# Shaping a minibinder against an Escherichia coli DUF6685 family protein

The target is a DUF6685 family protein from Escherichia coli.

Target sequence: MVVPEVQNLISKEDIPHFSCDITDIQGISASKSEMYDIGDIYEFPLLRCPGLVTPVNEEHLRENMQYWELRLHRMRFAEYPWTERKLYWLNEGGSHHFAAARYQACRLGISVPLTGRLSRFHVNMQMVSALCQQWQLFAI

Starting binder: MSQLEQGEKVVEEINKEPPKKGSLYILLQKKGSKDPVLTVYEPVFDDDDDVEIVIREYRQDKDGKWRLVYSSN

Modelled complex:
């Protein structure tokens, strides 16, 4: 390790019983390296899977939410302070159906509660300060 | 191109994969040195393992190309 001090900059807090609304999700992060995070989570389903989005109604929303890959019984989320604290859903498939359901919930003004576990990451600002005594630091 | 876009491009070229969203990129330069270290914190998870941060360090060679010099996994 070239800069050993970087090892302790980031810490993880586990929150096993986390609740949110589907519209609180601001990103989708796939487990496989070939599946990118969705950049604009609102626009993504309109561009990639318009057939899952239209018609926009409660029945279609429910159909999208019943898609098995959403794994509603064991959802996982992450929050990173360097991403403006965007809330990410950590998925193993189901990105299109999830994003379509999210879009419909937004358009309809309908609450869709989600539960699962959250990994919340923190930056150790004391360690950042110590690092900056010897290093010039640029966050990219 | 922003420093973030430059860092993401470096990681993509070296790893032959796009960088994971939610990654943190830190460029470190020792005061009085022109030998920077790029540190990347990448979120990694799968079916069985909760998300963890993998730390990768990159340095420039004499031609200015970035090379991986450390990975925590």
């Amino acid at each position: 390790m070239v800069v050993p001090e970087v090892q302790n900059l980031i810490s993880k807090e586990d929150i096993p019983h986390f609740s949110c609304d589907i519209t609180d999700i601001q990103g989708i992060s796939a487990s496989k390296s070939e599946m990118y995070d969705i950049g604009d989570i609102y626009e993504f389903p309109l561009l990639r899977c318009p057939g899952l989005v239209t018609p926009v109604n409660e029945e279609h929303l429910r159909e999208n939410m019943q898609y098995w890959e959403l794994r509603l019984h064991r959802m996982r989320f992450a929050e990173y302070p360097w991403t403006e604290r965007k809330l990410y859903w950590l998925n193993e498939g189901g990105s299109h159906h999830f994003a379509a359901a999210r879009y419909q919930a937004c358009r309809l003004g309908i609450s869709v509660p989600l539960t699962g576990r959250l990994s919340r990451f923190h930056v150790n600002m004391q360690m950042v300060s110590a690092l900056c005594q010897q290093w010039q630091l640029f966050a990219i | 191109m922003s420093q973030l876009e430059q860092g993401e491009k470096v990681v993509e070229e070296i790893n032959k994969e796009p960088p994971k969203k939610g990654s943190l990129y830190i460029l470190l330069q020792k005061k009085g040195s022109k030998d920077p270290v790029l540190t990347v914190y990448e979120p990694v998870f799968d079916d069985d393992d909760d998300v963890e941060i993998v730390i990768r360090e990159y340095r420039q060679d004499k031609d200015g190309k970035w090379r991986l010099v450390y990975s925590s996994n």

Every structure and outcome here is a computed prediction, and no affinity has been measured.

## The target's two ends and the binder's sheet

We begin with L4V/E57Q, which is predicted to be tolerated, with no real change from the starting design. In the binder's helix, the shorter Val4 loses the contact Leu4 makes with target Ile140. On the third strand, Gln57 lets go of target Met1 but, like glutamate, hydrogen-bonds to the backbone of target Val2 and Val3. Those bonds apparently need no negative charge. The starting design remains our baseline, the best so far, on which each step is built.

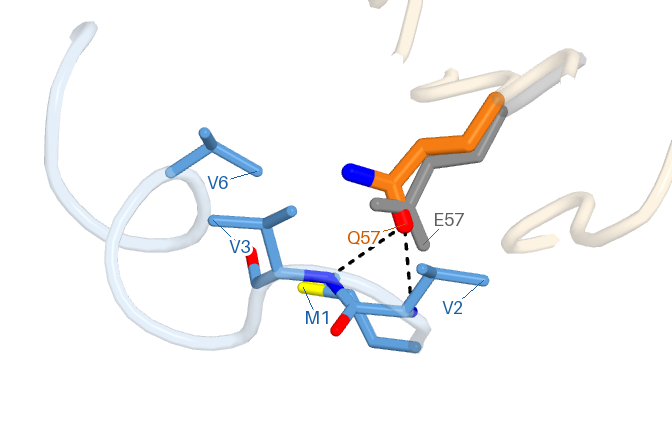
E57Q beside target Met1, Val2, Val3 and Val6, with the old side chain gray, the new one orange and target residues blue. Only one of the repeated predictions is pictured each time, with dashes for its possible hydrogen bonds; the text goes by what most predictions agree on, which may be fewer bonds.

With E17H/L28E/I55T, predicted affinity is far lower. Binder Leu28, on the first strand, nestles among target Val3, Leu131, Trp135 and Leu137; glutamate retains only the last two and brings charge into an oily patch. The binder's Thr55 loses isoleucine's contacts with target Met1, Val6 and Gln7, and its His17 drops a hydrogen bond to target Ser33. Lost hydrophobic packing is a plausible cause, though we cannot divide the blame.

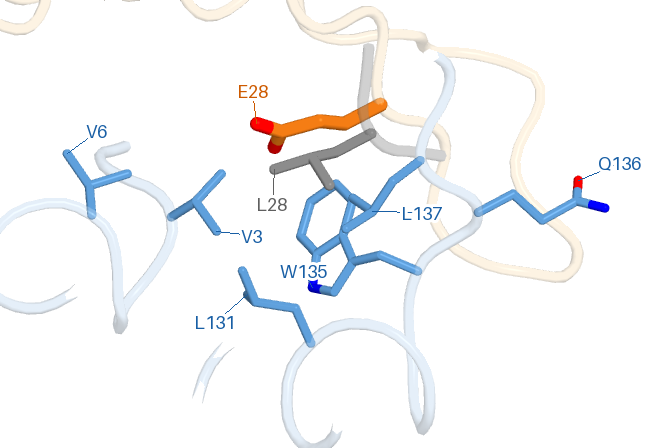
L28E with target Val3, Leu131, Trp135 and Leu137.

The next step, L4Y/K30Y/F45I, is computed to be unfavorable. Binder Tyr4 loses target Ile140, while binder Tyr30 meets target Trp135 just as lysine does. On the second strand, Phe45 spans target Ser29, Ala30, Ser31 and Leu90, but isoleucine reaches only Leu90. The broad ring may cover this surface better.

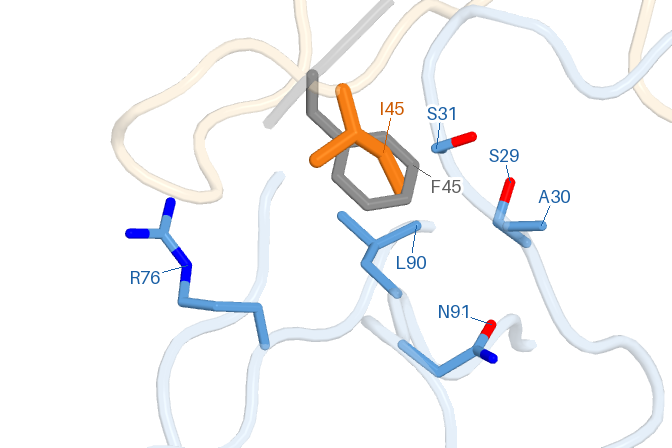
F45I with target Ser29, Ala30, Ser31 and Leu90.

For G22H/L27F, predicted affinity is higher. Glycine in this binder loop offers only a backbone hydrogen bond to target Trp82. Histidine keeps it, hydrogen-bonds to target Ser29 and leans against target Tyr88. Binder Phe27 preserves the strand pairing and contact with target Phe138, giving up target Ile140, which the binder's Glu8 and Val11 now touch. Either substitution could be responsible, and both enter the baseline.

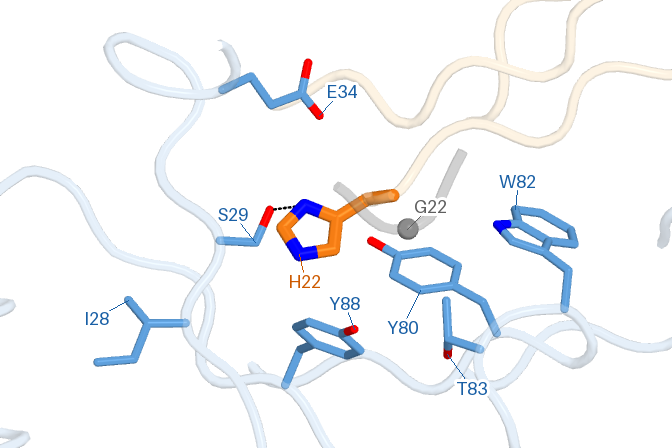
G22H with target Ser29, Tyr80, Trp82 and Tyr88.

S23G/I26E is disfavored by the calculation. Binder position 23 only grazes the target before and after, and binder Glu26 still touches target Leu137, though the helix loses contacts with target Phe138 and Ile140. Perhaps a carboxylate is costly beside leucine, or glycine loosens the approach to the strand.

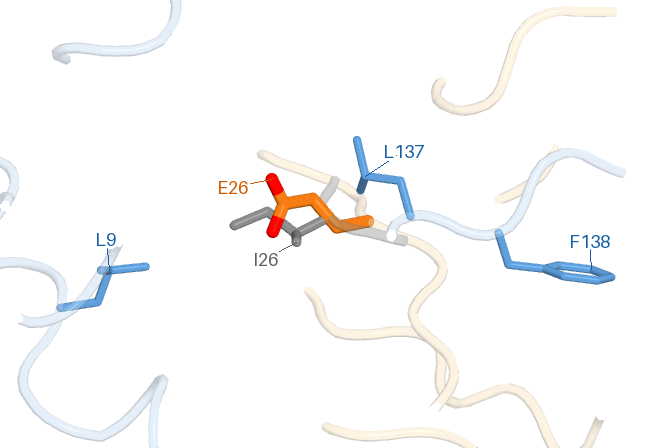
I26E with target Leu9, Leu137 and Phe138.

D49P/E57R is predicted to be damaging, and the binder shifts on the target. In the binder's acidic loop, Pro49 trades a backbone hydrogen bond to target Arg76 for contact with target Leu90 and Glu92. Binder Arg57 abandons target Met1, Val2 and Val3 and merely brushes target Val6 and Gln7. Arginine cannot accept hydrogen bonds through its side chain as glutamate and glutamine can, which may matter here.

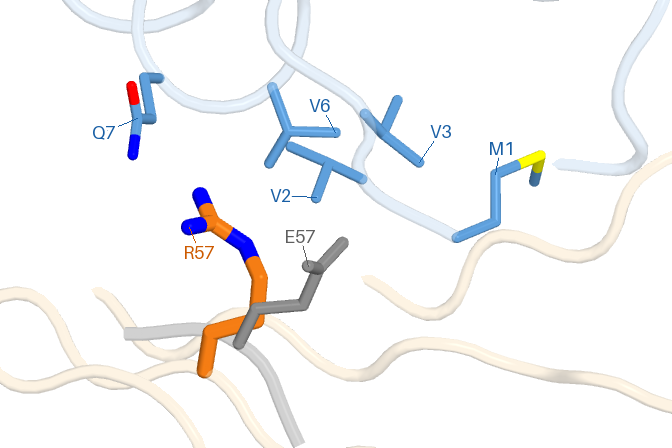
E57R with target Met1, Val2, Val3, Val6 and Gln7.

L4I/T39I leaves predicted affinity about the same, so the baseline stands. Binder Ile39, on the second strand, adds target Val3 to threonine's contact with target Val6, while binder Ile4 loses target Phe138. An extra hydrophobic contact need not improve the whole design.

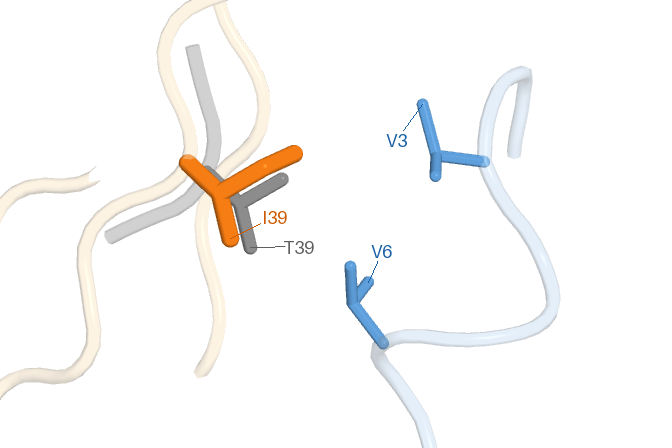
T39I with target Val3 and Val6.

Y41F/V51L/E57Q is computed to be neutral. Without its hydroxyl, binder Phe41 cannot hydrogen-bond to the backbone of target Val6, yet the ring still rests against target Val6, Leu9 and Ile10. Binder Leu51 exchanges target Leu90 for Ser119, retaining target Phe121 and the backbone bond to target Lys12. Binder Gln57 again bonds to the target's N-terminal backbone. Conservative replacements seem to preserve what matters.

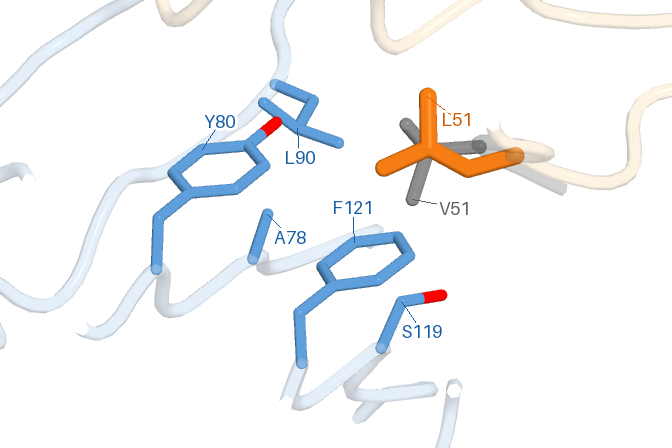
V51L with target Leu90, Ser119 and Phe121.

K31Y/E57Q/R59H is computed to be strongly unfavorable. The binder adopts a different pose, in which none of the three positions holds a steady contact. Since E57Q appears in two tolerated variants, suspicion falls on the other substitutions or the combination. But the binder's Lys31 only skims target Gln134 in the baseline, and its Arg59 has no steady partner, so their contacts do not explain the loss.

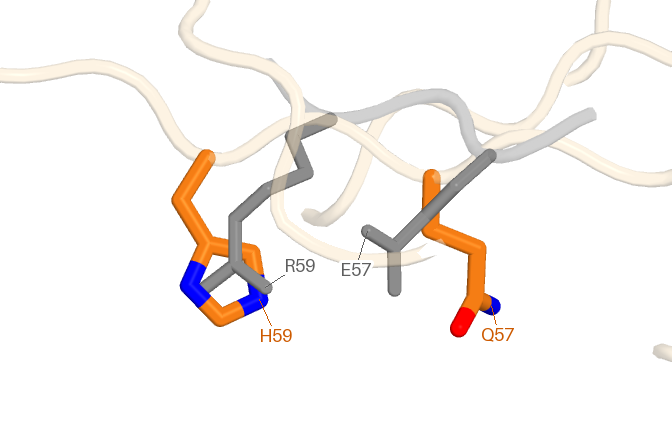
E57Q and R59H, with the old binder laid onto the new pose and no target residue near enough to draw.

## The binder's first strand and the loop before it

K21E/L28Y is predicted to be tolerated, without a gain. Reversing the charge at binder position 21 swaps a salt bridge with target Asp37 for one with target Lys86, plus a hydrogen bond to target Tyr88. Binder Tyr28 keeps target Trp135 and Leu137 and reaches target Val6 instead of Val3, suggesting that this patch can accommodate an aromatic ring.

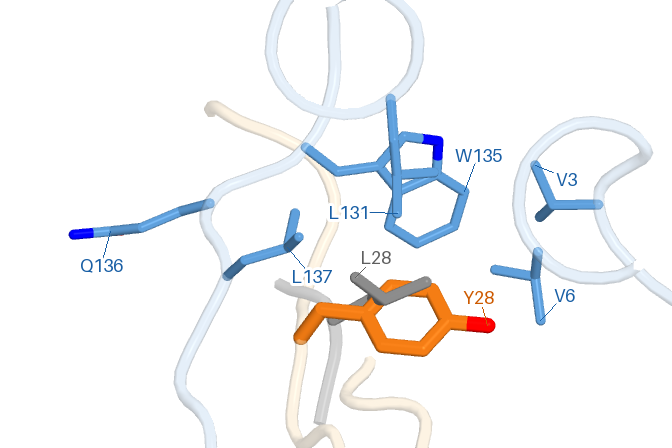
L28Y with target Val3, Val6, Trp135 and Leu137.

Predicted affinity is also unchanged for Q3H/L28I/D35L. Binder Ile28 loses target Leu137 but stays against target Val3 and Trp135, consistent with a preference for nonpolar bulk over one exact shape. Binder His3 forfeits glutamine's hydrogen bond to target Gln136, and binder Leu35 finds no steady partner where aspartate only grazes target Trp135.

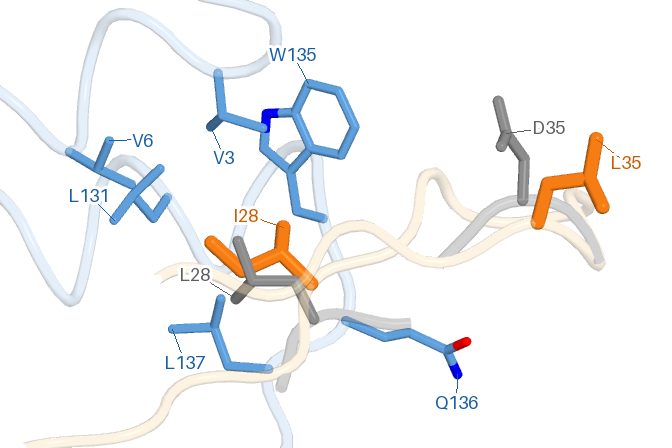
L28I and D35L with target Val3, Trp135 and Leu137.

The calculation is indifferent to L4V/E17T. Binder Val4 takes over leucine's contact with target Phe138, and binder Thr17 gives up only a glancing approach to target Met35. Little changes at the interface, and we keep the baseline.

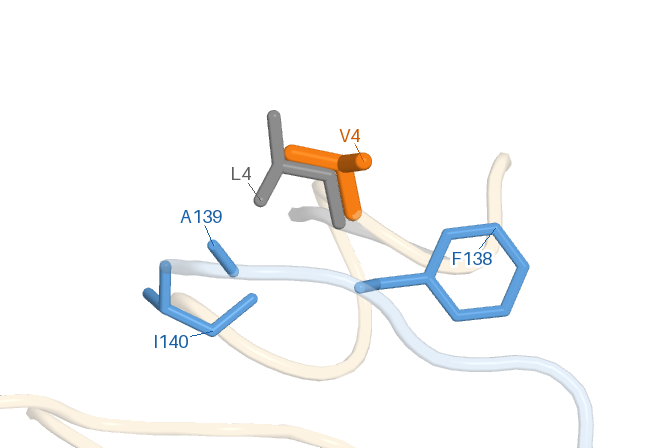
L4V with target Phe138, Ala139 and Ile140.

K21Q/I53L/Y70D is computed to be neither favorable nor unfavorable. Binder Gln21 stays beside target Asp37 without the salt bridge. Binder Leu53 retains target Trp82 and Phe121 and adds target Ile10, while binder Asp70 moves a hydrogen bond from target Gln7 to the backbone of target Met1. The salt bridge looks dispensable, at least in this combination.

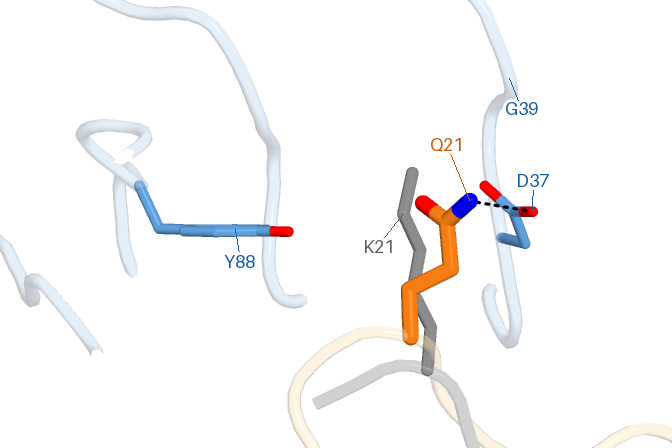
K21Q with target Asp37, Gly39 and Tyr88.

K21E/H22P/D50E is predicted to be advantageous. Binder Pro22 keeps the backbone bond to target Trp82 and sits against target Tyr80, Thr83 and Tyr88. The hydrogen bond to target Ser29 passes from histidine to binder Glu21, which leaves target Asp37, and binder Lys20 gains a backbone pairing with target Ala30. Binder Glu50 loses aspartate's salt bridge to target Arg117, but also its closeness to the negative target Asp14.

Proline suits aromatic neighbors and may stiffen the loop, although no variant isolates it. All three substitutions join the baseline.

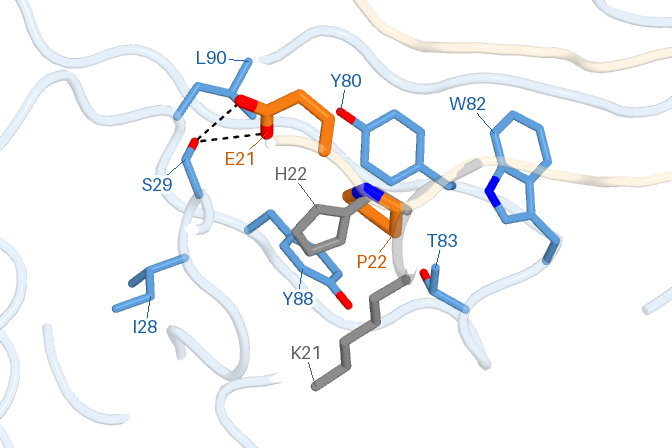
H22P and K21E with target Ser29, Tyr80, Trp82, Thr83 and Tyr88.

## Hydrophobic contacts across the binder's sheet

With Y41D/D48L/I53L, predicted affinity is much lower, and the binder docks differently. Binder Asp41 loses tyrosine's contacts with target Val6, Leu9 and Ile10. Binder Leu48, unengaged as aspartate, now meets target Ile10, Ser11, Lys12 and Phe121, while binder Leu53 moves from target Trp82 and Phe121 to Val6 and Leu9. Phe41 and Leu53 each appear in tolerated designs, so losing the ring is a likely culprit, though Leu48 may also favor the other pose.

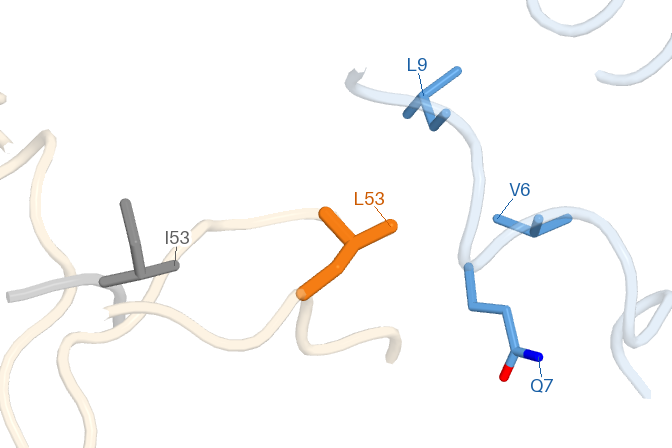
I53L with target Val6, Gln7 and Leu9, the old binder laid onto the new pose.

P19L/F45L is disfavored by the calculation. Binder Leu45 keeps target Leu90 but loses phenylalanine's contact with target Arg76. Binder position 19 is peripheral with either residue, yet the nearby backbone pairing with target Ala30 disappears. Proline may help hold that loop, and once more an aliphatic replacement for Phe45 accompanies a decline.

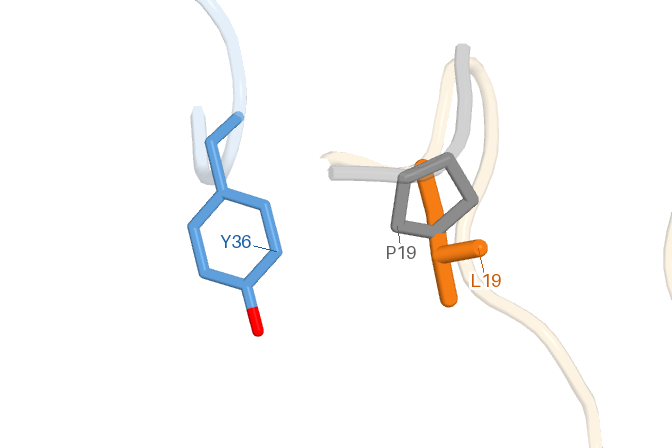
P19L with target Tyr36.

For I26L/Q29G, predicted affinity is higher. Binder Leu26 trades firm contact with target Leu137 for light touches on target Leu9, Leu131, Leu137, Phe138 and Ala139. Binder Gly29 keeps the backbone pairing with target Gln136, and the binder's Gln3 now hydrogen-bonds to that residue, perhaps using the vacated space. The contacts do not clearly explain the gain. Both substitutions are carried forward.

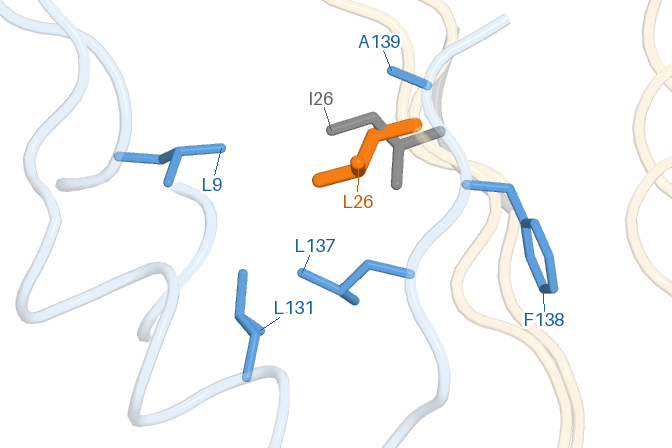
I26L with target Leu9, Leu131, Leu137, Phe138 and Ala139.

## The interface as a whole

This design is the best overall, with a confidently modelled interface and predicted affinity far higher than at the start. It carries K21E/G22P/I26L/L27F/Q29G/D50E.

Final binder: MSQLEQGEKVVEEINKEPPKEPSLYLFLGKKGSKDPVLTVYEPVFDDDDEVEIVIREYRQDKDGKWRLVYSSN

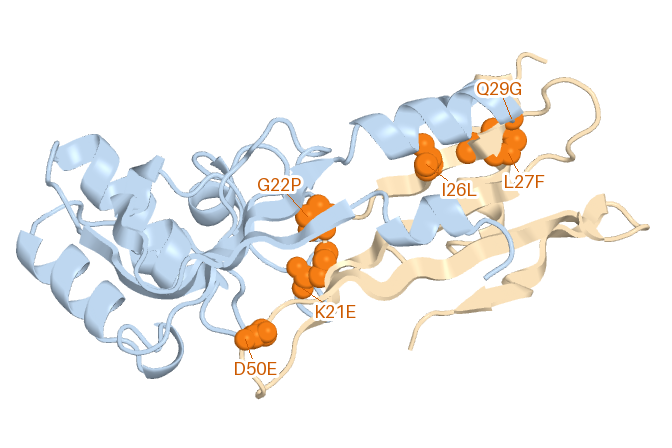
The final complex, target pale blue and binder pale orange, with side chains that differ from the start as orange spheres.

So what does this target want? Because substitutions came in groups, each preference is an inference. The predictions favor a strand whose backbone, at binder positions 25, 27 and 29, pairs with target Ile140, Phe138 and Gln136. Alongside it they favor nonpolar bulk: leucine at binder position 26, and leucine, isoleucine or tyrosine at 28, facing target Trp135.

They favor aromatic rings at binder position 41, against target Val6, Leu9 and Ile10, and at 45, against target Leu90. Aliphatic side chains suit binder positions 51 and 53, near target Phe121. Binder position 57 does best with a hydrogen-bond acceptor for the target's N-terminal backbone, usually either glutamate or glutamine. In the loop, the favored arrangement puts binder Pro22 among target Tyr80, Trp82 and Tyr88, with binder Glu21 bonding to target Ser29.

The predictions argue against acidic residues at binder positions 26, 28 and 41, arginine at 57, and giving up the ring at 45. They also suggest caution in replacing binder Pro19, Asp49, Ile55, Lys31 or Arg59, each changed only in a variant that fared worse.